# Fitting a minibinder to a helix-turn-helix protein

A phenylalanine sits on a helix of the target, its ring available to several binder side chains at once. Acidic residues lie on either side, and nearby isoleucines, a proline and another phenylalanine extend the nonpolar surface. The target is a helix-turn-helix domain-containing protein from Peptoniphilaceae, possibly just one domain of it.

Target sequence: MINVNKLKAIFVENGKNQKDVAKMLGISENTMSIKLKKGILNSDEIFKLIDIFEIKNPTDIFFVNDVTLEETKEN

The binder has 74 residues and three helices.

Starting sequence: MSDRDKRVVRRFGESLFEMIKEARKKLGEGETRRAAQNQLSQIFALFKDHAGEKEAKEMIALVERIAAEMLAAA

Structure prediction before any mutation:
Amino acid sequence: MINVNKLKAIFVENGKNQKDVAKMLGISENTMSIKLKKGILNSDEIFKLIDIFEIKNPTDIFFVNDVTLEETKEN
Amino acid sequence: MSDRDKRVVRRFGESLFEMIKEARKKLGEGETRRAAQNQLSQIFALFKDHAGEKEAKEMIALVERIAAEMLAAA
Repeated sequence: MINVNKLKAIFVENGKNQKDVAKMLGISENTMSIKLKKGILNSDEIFKLIDIFEIKNPTDIFFVNDVTLEETKEN
Repeated sequence: MSDRDKRVVRRFGESLFEMIKEARKKLGEGETRRAAQNQLSQIFALFKDHAGEKEAKEMIALVERIAAEMLAAA
């Protein structure tokens, strides 16, 4: 399970749009859009992203649990 | 193992080191070990899909070695 929001933030920080990243991965922009919507990338795509963007903490992005414990604060 | 793969393996080793270092500040030793084992299992599964089981065993051993070396130096 992939944290798509964090991944997209990395793209923005590097000045890359989704079309740019799709080209880097060797897939169409449409395919990239589908993968990001589903939160599913194959292992080769994950390896490329980690290397290209020099992702320091890949486990936080690519191994997100389905259940997240977050504090819910009522006003 | 390609140079790109070695760089990615190092990133995972560094990530594991940081997780263990932070977990030691807040968790008991057993809980920290369990968290590290869970991360290694997930990383190993990714490596198997990428390179097959034989190479994945070499890659995961390198992740463990990098994390251990960084912990010893910290």

All structures and binding effects here come from computation, not from measurement. Each round mutates the binder and compares the result with the parent, the best design so far.

The helical phenylalanine is the target's F47, and the binder happens to have an F47 too. Binder helix 1 runs past the target's F47, I50, D51 and P58, helix 2 covers the target's S43, D44, T59 and F63, and helix 3 reaches the target's F47 with M59.

## Helix 1, from the target's F47 to its T59

Round 1 is D5F, replacing an aspartate that rests against the target's F47. Judged against the parent, the variant's predicted hold is looser. The new ring touches the same residue, and binder R4 gains a salt bridge to the target's D51, so the contacts do not explain the decline. An aromatic neighbor does not automatically call for another aromatic.

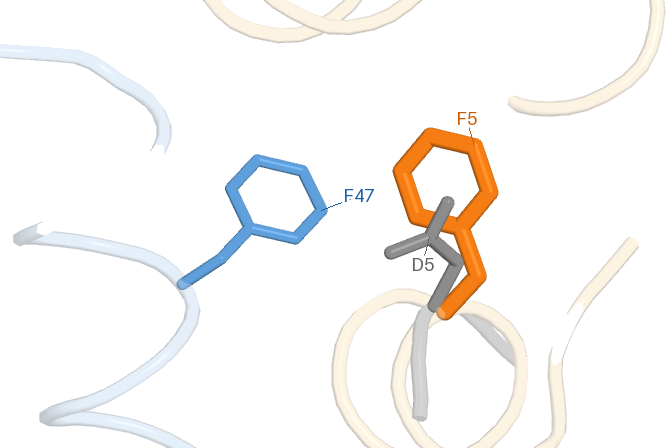
D5F beside the target's F47, with the old side chain in gray, the new one in orange and target residues in blue. Only one of the repeated predictions is pictured each time, with dashes for its possible hydrogen bonds; some don't hold up in repeat predictions, and the text doesn't count them.

Round 2, S15I, changes a serine that touches the target's N57 and P58 and hydrogen-bonds to its T59. The modelled complex forms about as readily. Isoleucine stays against N57 and P58 but has no hydroxyl for T59. Added nonpolar surface may offset the lost bond.

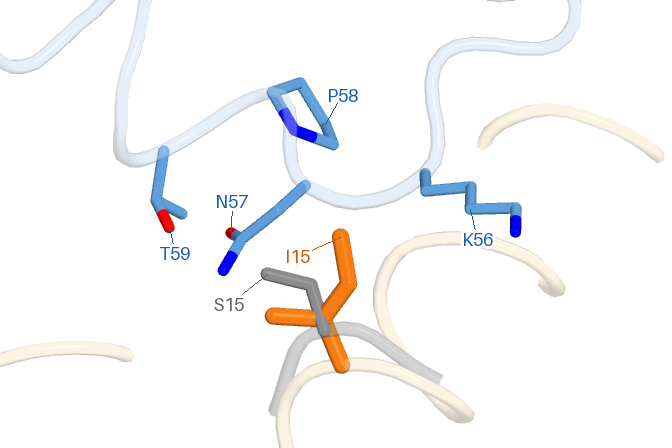
S15I with the target's K56, N57, P58 and T59.

Round 3 is R4Y+M59P. Both original residues touch the target's F47, and R4 also meets its D51. The pair is predicted to reduce affinity. Tyrosine keeps the arginine's neighbors and hydrogen-bonds to the backbone of target K48, while proline loses F47. Proline also disrupts helices, making it a plausible culprit, though neither mutation is tested alone.

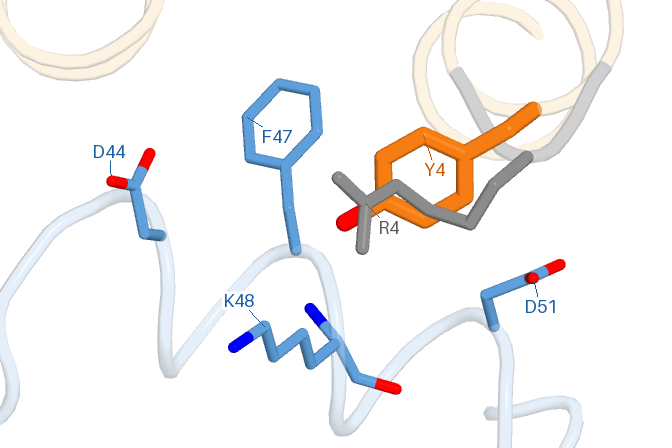
R4Y with the target's D44, F47, K48 and D51.

Round 4, R7H+M59S, alters the binder's salt bridge from R7 to target D51 and its methionine against target F47. The computed hold is looser than the parent's. Histidine, shorter and mostly uncharged, offers D51 only a hydrogen bond, and serine loses the ring. Either loss could matter.

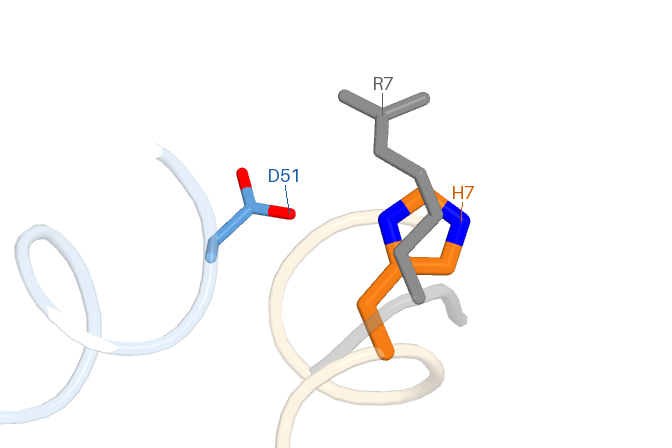
R7H and the target's D51.

## Helices 2 and 3 and the nonpolar center

Round 5 is Q39Y, at a glutamine touching the target's T59. The complex is expected to form about as readily as the parent's. Tyrosine also touches T59, while binder I43 loses that contact, so the ring may simply redistribute the packing.

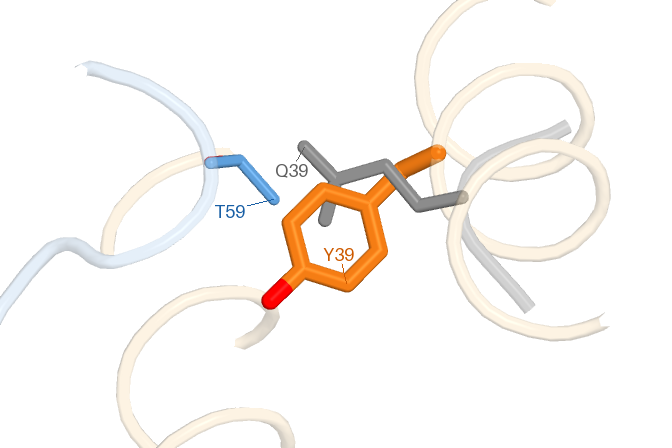
Q39Y and the target's T59.

Round 6, L62E, changes a helix 3 leucine with no lasting target contact. The prediction is affinity-neutral. Glutamate stays clear of the target too, which probably explains the indifference.

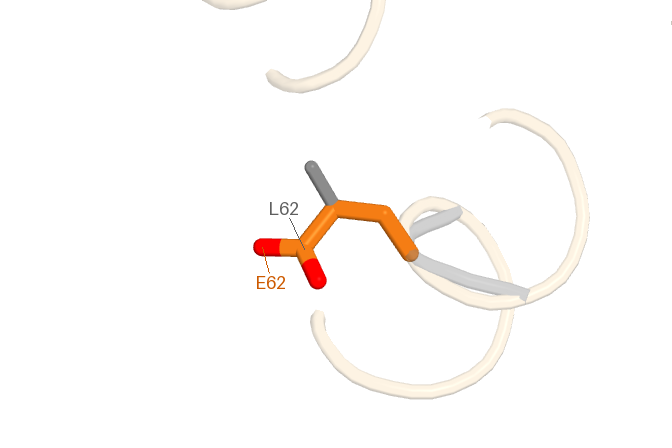
L62E, with the old binder overlaid on the new pose and no target residue near enough to draw.

Round 7 is F47W, at the binder phenylalanine that meets the target's own F47. The predicted grip loosens. Tryptophan still meets that ring, but binder D5 loses it, binder I43 loses target T59, and binder H50 loses its hydrogen bond to target D44. The larger side chain may be pushing the surfaces out of register.

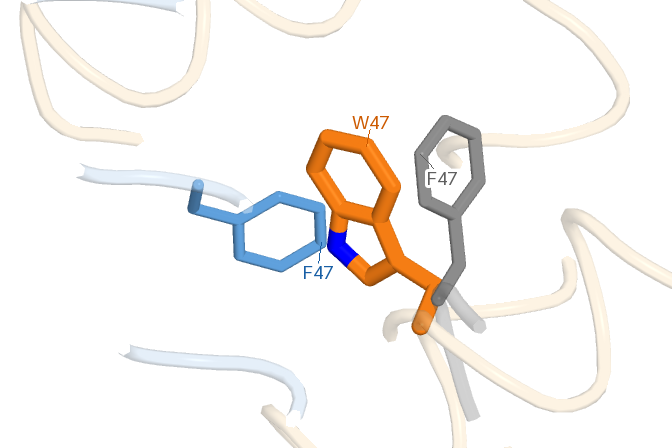
The binder's F47W against the target's F47.

Round 8 is V8E+I43F. The valine lies against the target's F47 and I50, the isoleucine against its T59 and F63. The modelled complex forms far less readily, and no reliable binding arrangement emerges. Burying a charge on nonpolar surface is costly, and a ring at 43 could crowd its neighbors, but the two effects cannot be separated.

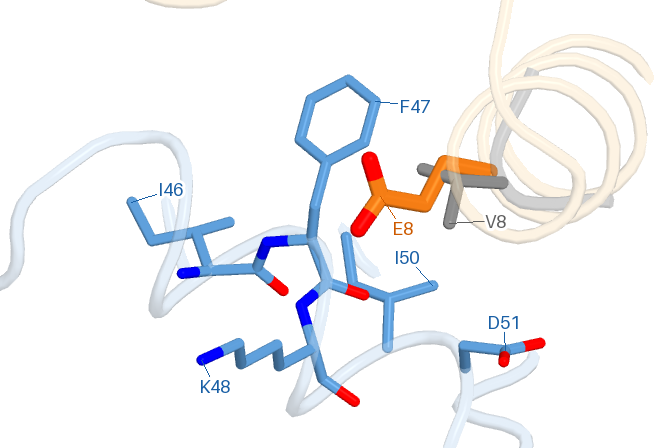
V8E, overlaid on the earlier design's pose, with the target's I46, F47, K48, I50 and D51.

## The flanks of the nonpolar patch

Round 9, R4K+Q39A, replaces the arginine by the target's F47 and D51 and the glutamine by its T59. The computed effect on affinity is neutral. Lysine keeps only D51, and alanine makes no lasting contact. Together with Q39Y, this suggests that position 39 contributes little.

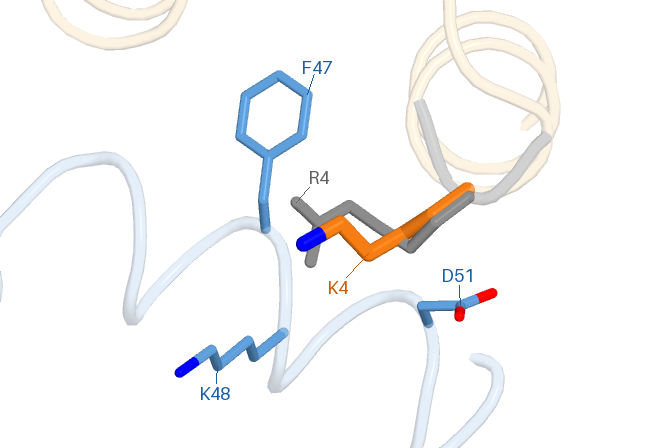
R4K with the target's F47, K48 and D51.

Round 10 is R11K+Q42L. The arginine lies along the target's I50, E54 and P58, and the glutamine touches its F63. Judged against the parent, the predicted hold is firmer. Both new residues keep the same partners, and binder V8 now also touches target D51. Leucine plausibly suits the F63 ring better than a polar amide does, although lysine may share the credit. Both mutations carry forward into the new parent.

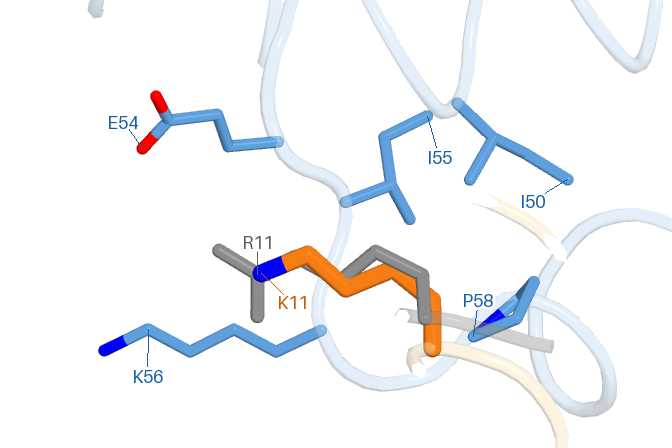
R11K with the target's I50, E54, I55, K56 and P58.

Round 11, D49K, reverses the charge of an aspartate that touches and hydrogen-bonds to the target's S43. The modelled complex forms about as readily. Lysine only grazes S43, so that hydrogen bond appears dispensable, perhaps because water can take its place.

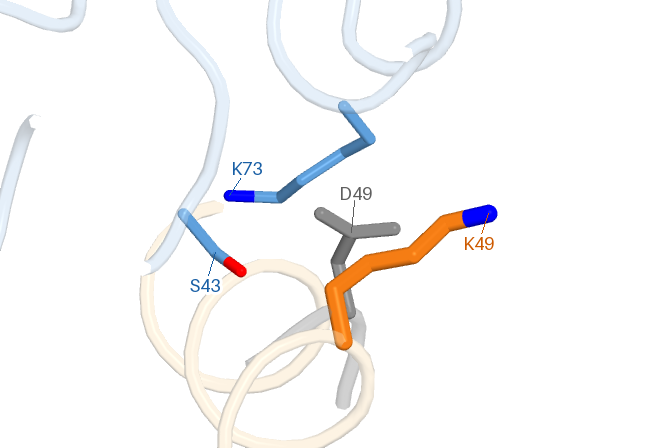
D49K with the target's S43 and K73.

## Around the target's P58 and F63

Round 12 is F12Y+I43L. Binder F12 spans the target's I50, P58, T59 and F63, and I43 shares T59 and F63. The pair is predicted to be affinity-neutral. Tyrosine loses F63, leucine makes no lasting contact, and binder L42 also leaves F63. Polar gains may compensate: binder R4 forms a salt bridge with target D51, and binder S15 hydrogen-bonds to target N57.

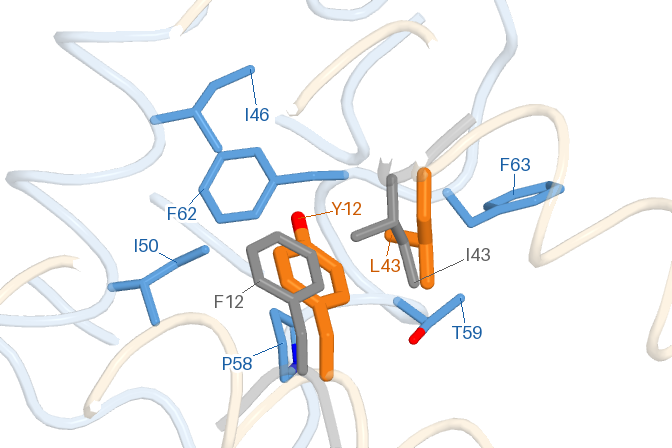
F12Y+I43L with the target's I46, I50, P58, T59, F62 and F63.

Round 13, R4M+I43R, changes the arginine beside the target's D51 and the isoleucine on its T59 and F63. The expected hold is looser than the parent's. Methionine touches K48 and D51, while the new arginine only brushes T59, and binder F12 and Q39 lose T59 altogether. Since leucine at 43 also gives up contacts without a net penalty, arginine's charge or length is the likelier problem there. Losing the charge at position 4 may contribute.

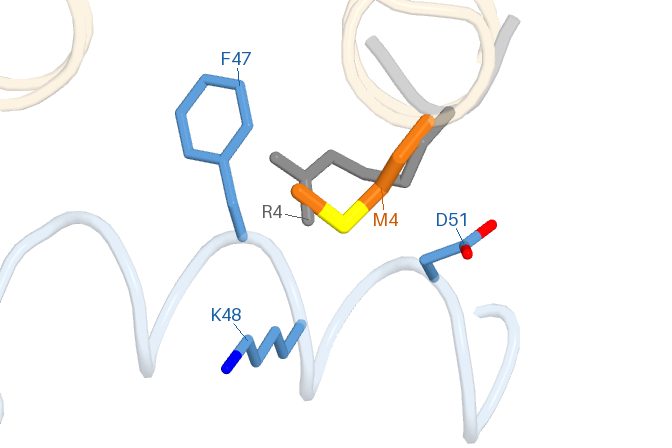
R4M with the target's F47, K48 and D51.

Round 14 is A45D, at an alanine without a lasting target partner. In the model, the complex forms about as readily. Aspartate finds no partner either, so the position seems to lie outside the working interface.

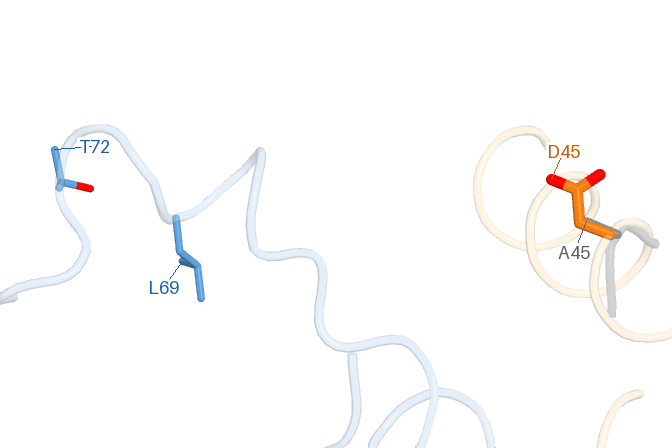
A45D with the target's L69 and T72.

Round 15 is F12K+L42W. Both original residues touch the target's F63, and F12 also covers its I50, P58 and T59. The pair is predicted to reduce affinity sharply, leaving no dependable placement for the binder. Lysine would bring charge into a nonpolar patch, and tryptophan may be too large beside F63. Either or both could be responsible.

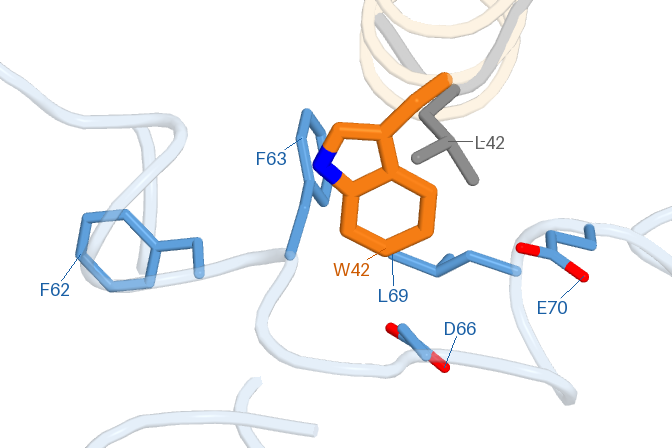
L42W, overlaid on the earlier design's pose, with the target's F62, F63, D66, L69 and E70.

Round 16, K11Y+F12V, changes neighbors that share the target's I50 and P58, with K11 also reaching its E54 and F12 its T59 and F63. The computed hold is neither firmer nor looser. Tyrosine lies along the target's I50, E54 and K56, and valine keeps only P58. Position 12 can evidently do without a ring in this setting, perhaps because tyrosine supplies bulk next door.

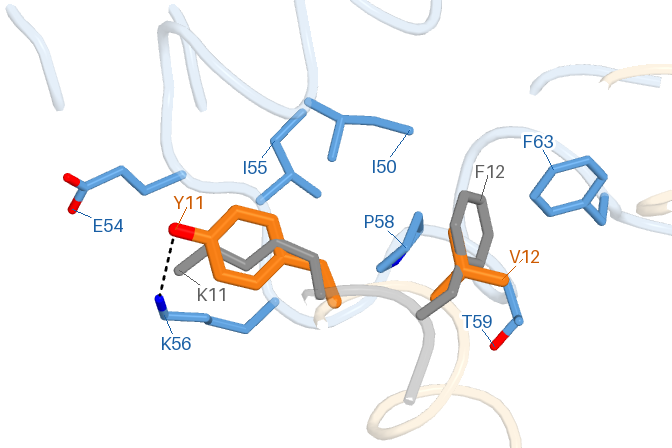
K11Y+F12V with the target's I50, E54, I55, K56, P58, T59 and F63.

## The polar rim and the target's C-terminal stretch

Round 17, D49E, lengthens the acid that hydrogen-bonds to the target's S43. The complex is predicted to form about as readily. Glutamate still touches S43 and bonds to its backbone. With lysine also tolerated, position 49 seems indifferent to the sign of its charge.

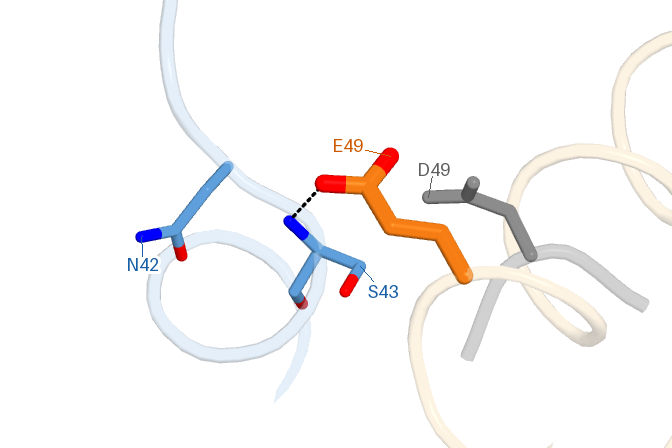
D49E with the target's N42 and S43.

Round 18 is H50R. The histidine touches the target's D44 and F47, hydrogen-bonds to D44, and makes a backbone hydrogen bond with target S43. The prediction is affinity-enhancing. Arginine gives up the S43 bond but forms a salt bridge with D44 while staying against F47, and binder R4 gains a salt bridge to target D51. Arginine probably fits because its long chain can lie along the ring while its charged tip reaches the acid. H50R joins the parent.

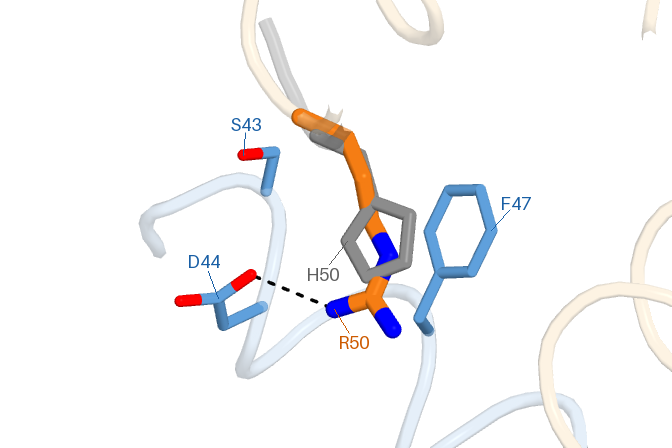
H50R with the target's S43, D44 and F47.

Round 19 is D5N+M19F. The aspartate touches the target's F47, and the methionine has no lasting target contact. Judged against the parent, the predicted hold is firmer. Asparagine stays on F47, while phenylalanine reaches the target's N65, V67 and T68, and binder Q39 lets go of target T59. The newly covered surface is an appealing explanation, but removing a negative charge near the target's acidic residues could help too. Both mutations are kept.

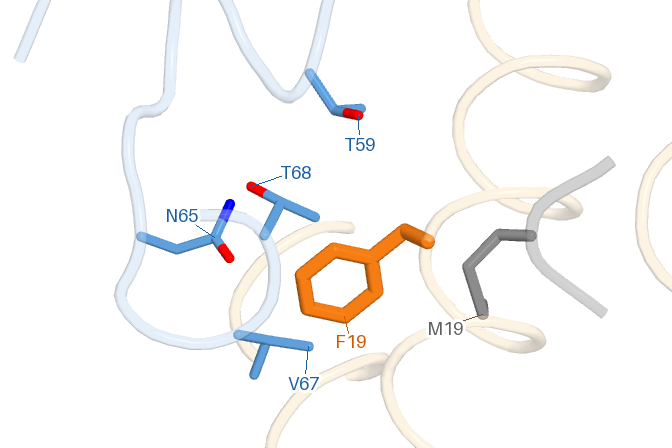
M19F with the target's T59, N65, V67 and T68.

## The whole interface

The best design carries D5N+R11K+M19F+Q42L+H50R. It is predicted to bind far better than the starting design, with a confidently modelled interface.

Final sequence: MSDRNKRVVRKFGESLFEFIKEARKKLGEGETRRAAQNQLSLIFALFKDRAGEKEAKEMIALVERIAAEMLAAA

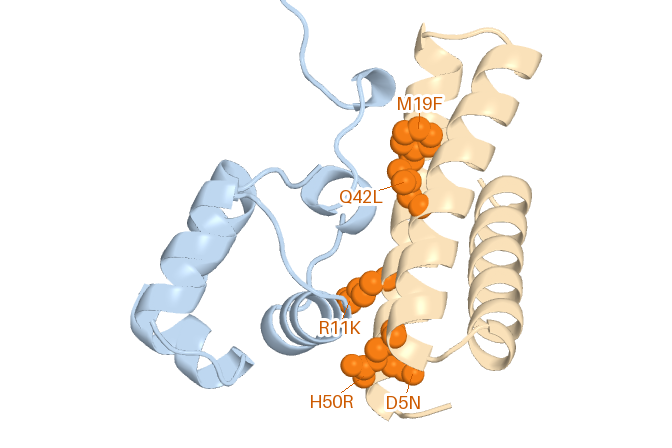
The final complex, with the target in pale blue, the binder in pale orange and side chains that differ from the start as orange spheres.

The predictions favor a close-fitting nonpolar center. Binder V8, L46, F47 and M59 surround the target's F47, while binder F12, L42, I43 and L46 cover its F63. Binder F19 extends the interface to the target's N65, V67 and T68, and is part of a favorable pair.

At the edges, the predictions favor long, positive side chains facing the target's acids: binder R50 for D44, and binder R4 and R7 for D51. The R50 evidence is the cleanest, because that mutation is tested alone. Binder positions 15, 39, 45, 49 and 62 tolerate the substitutions tried.

The models argue against phenylalanine at binder position 5 and tryptophan at 47. With less certainty, since these mutations come in pairs, they also discourage charge at binder positions 8, 12 and 43, large rings at 42 and 43, and proline or serine in place of M59.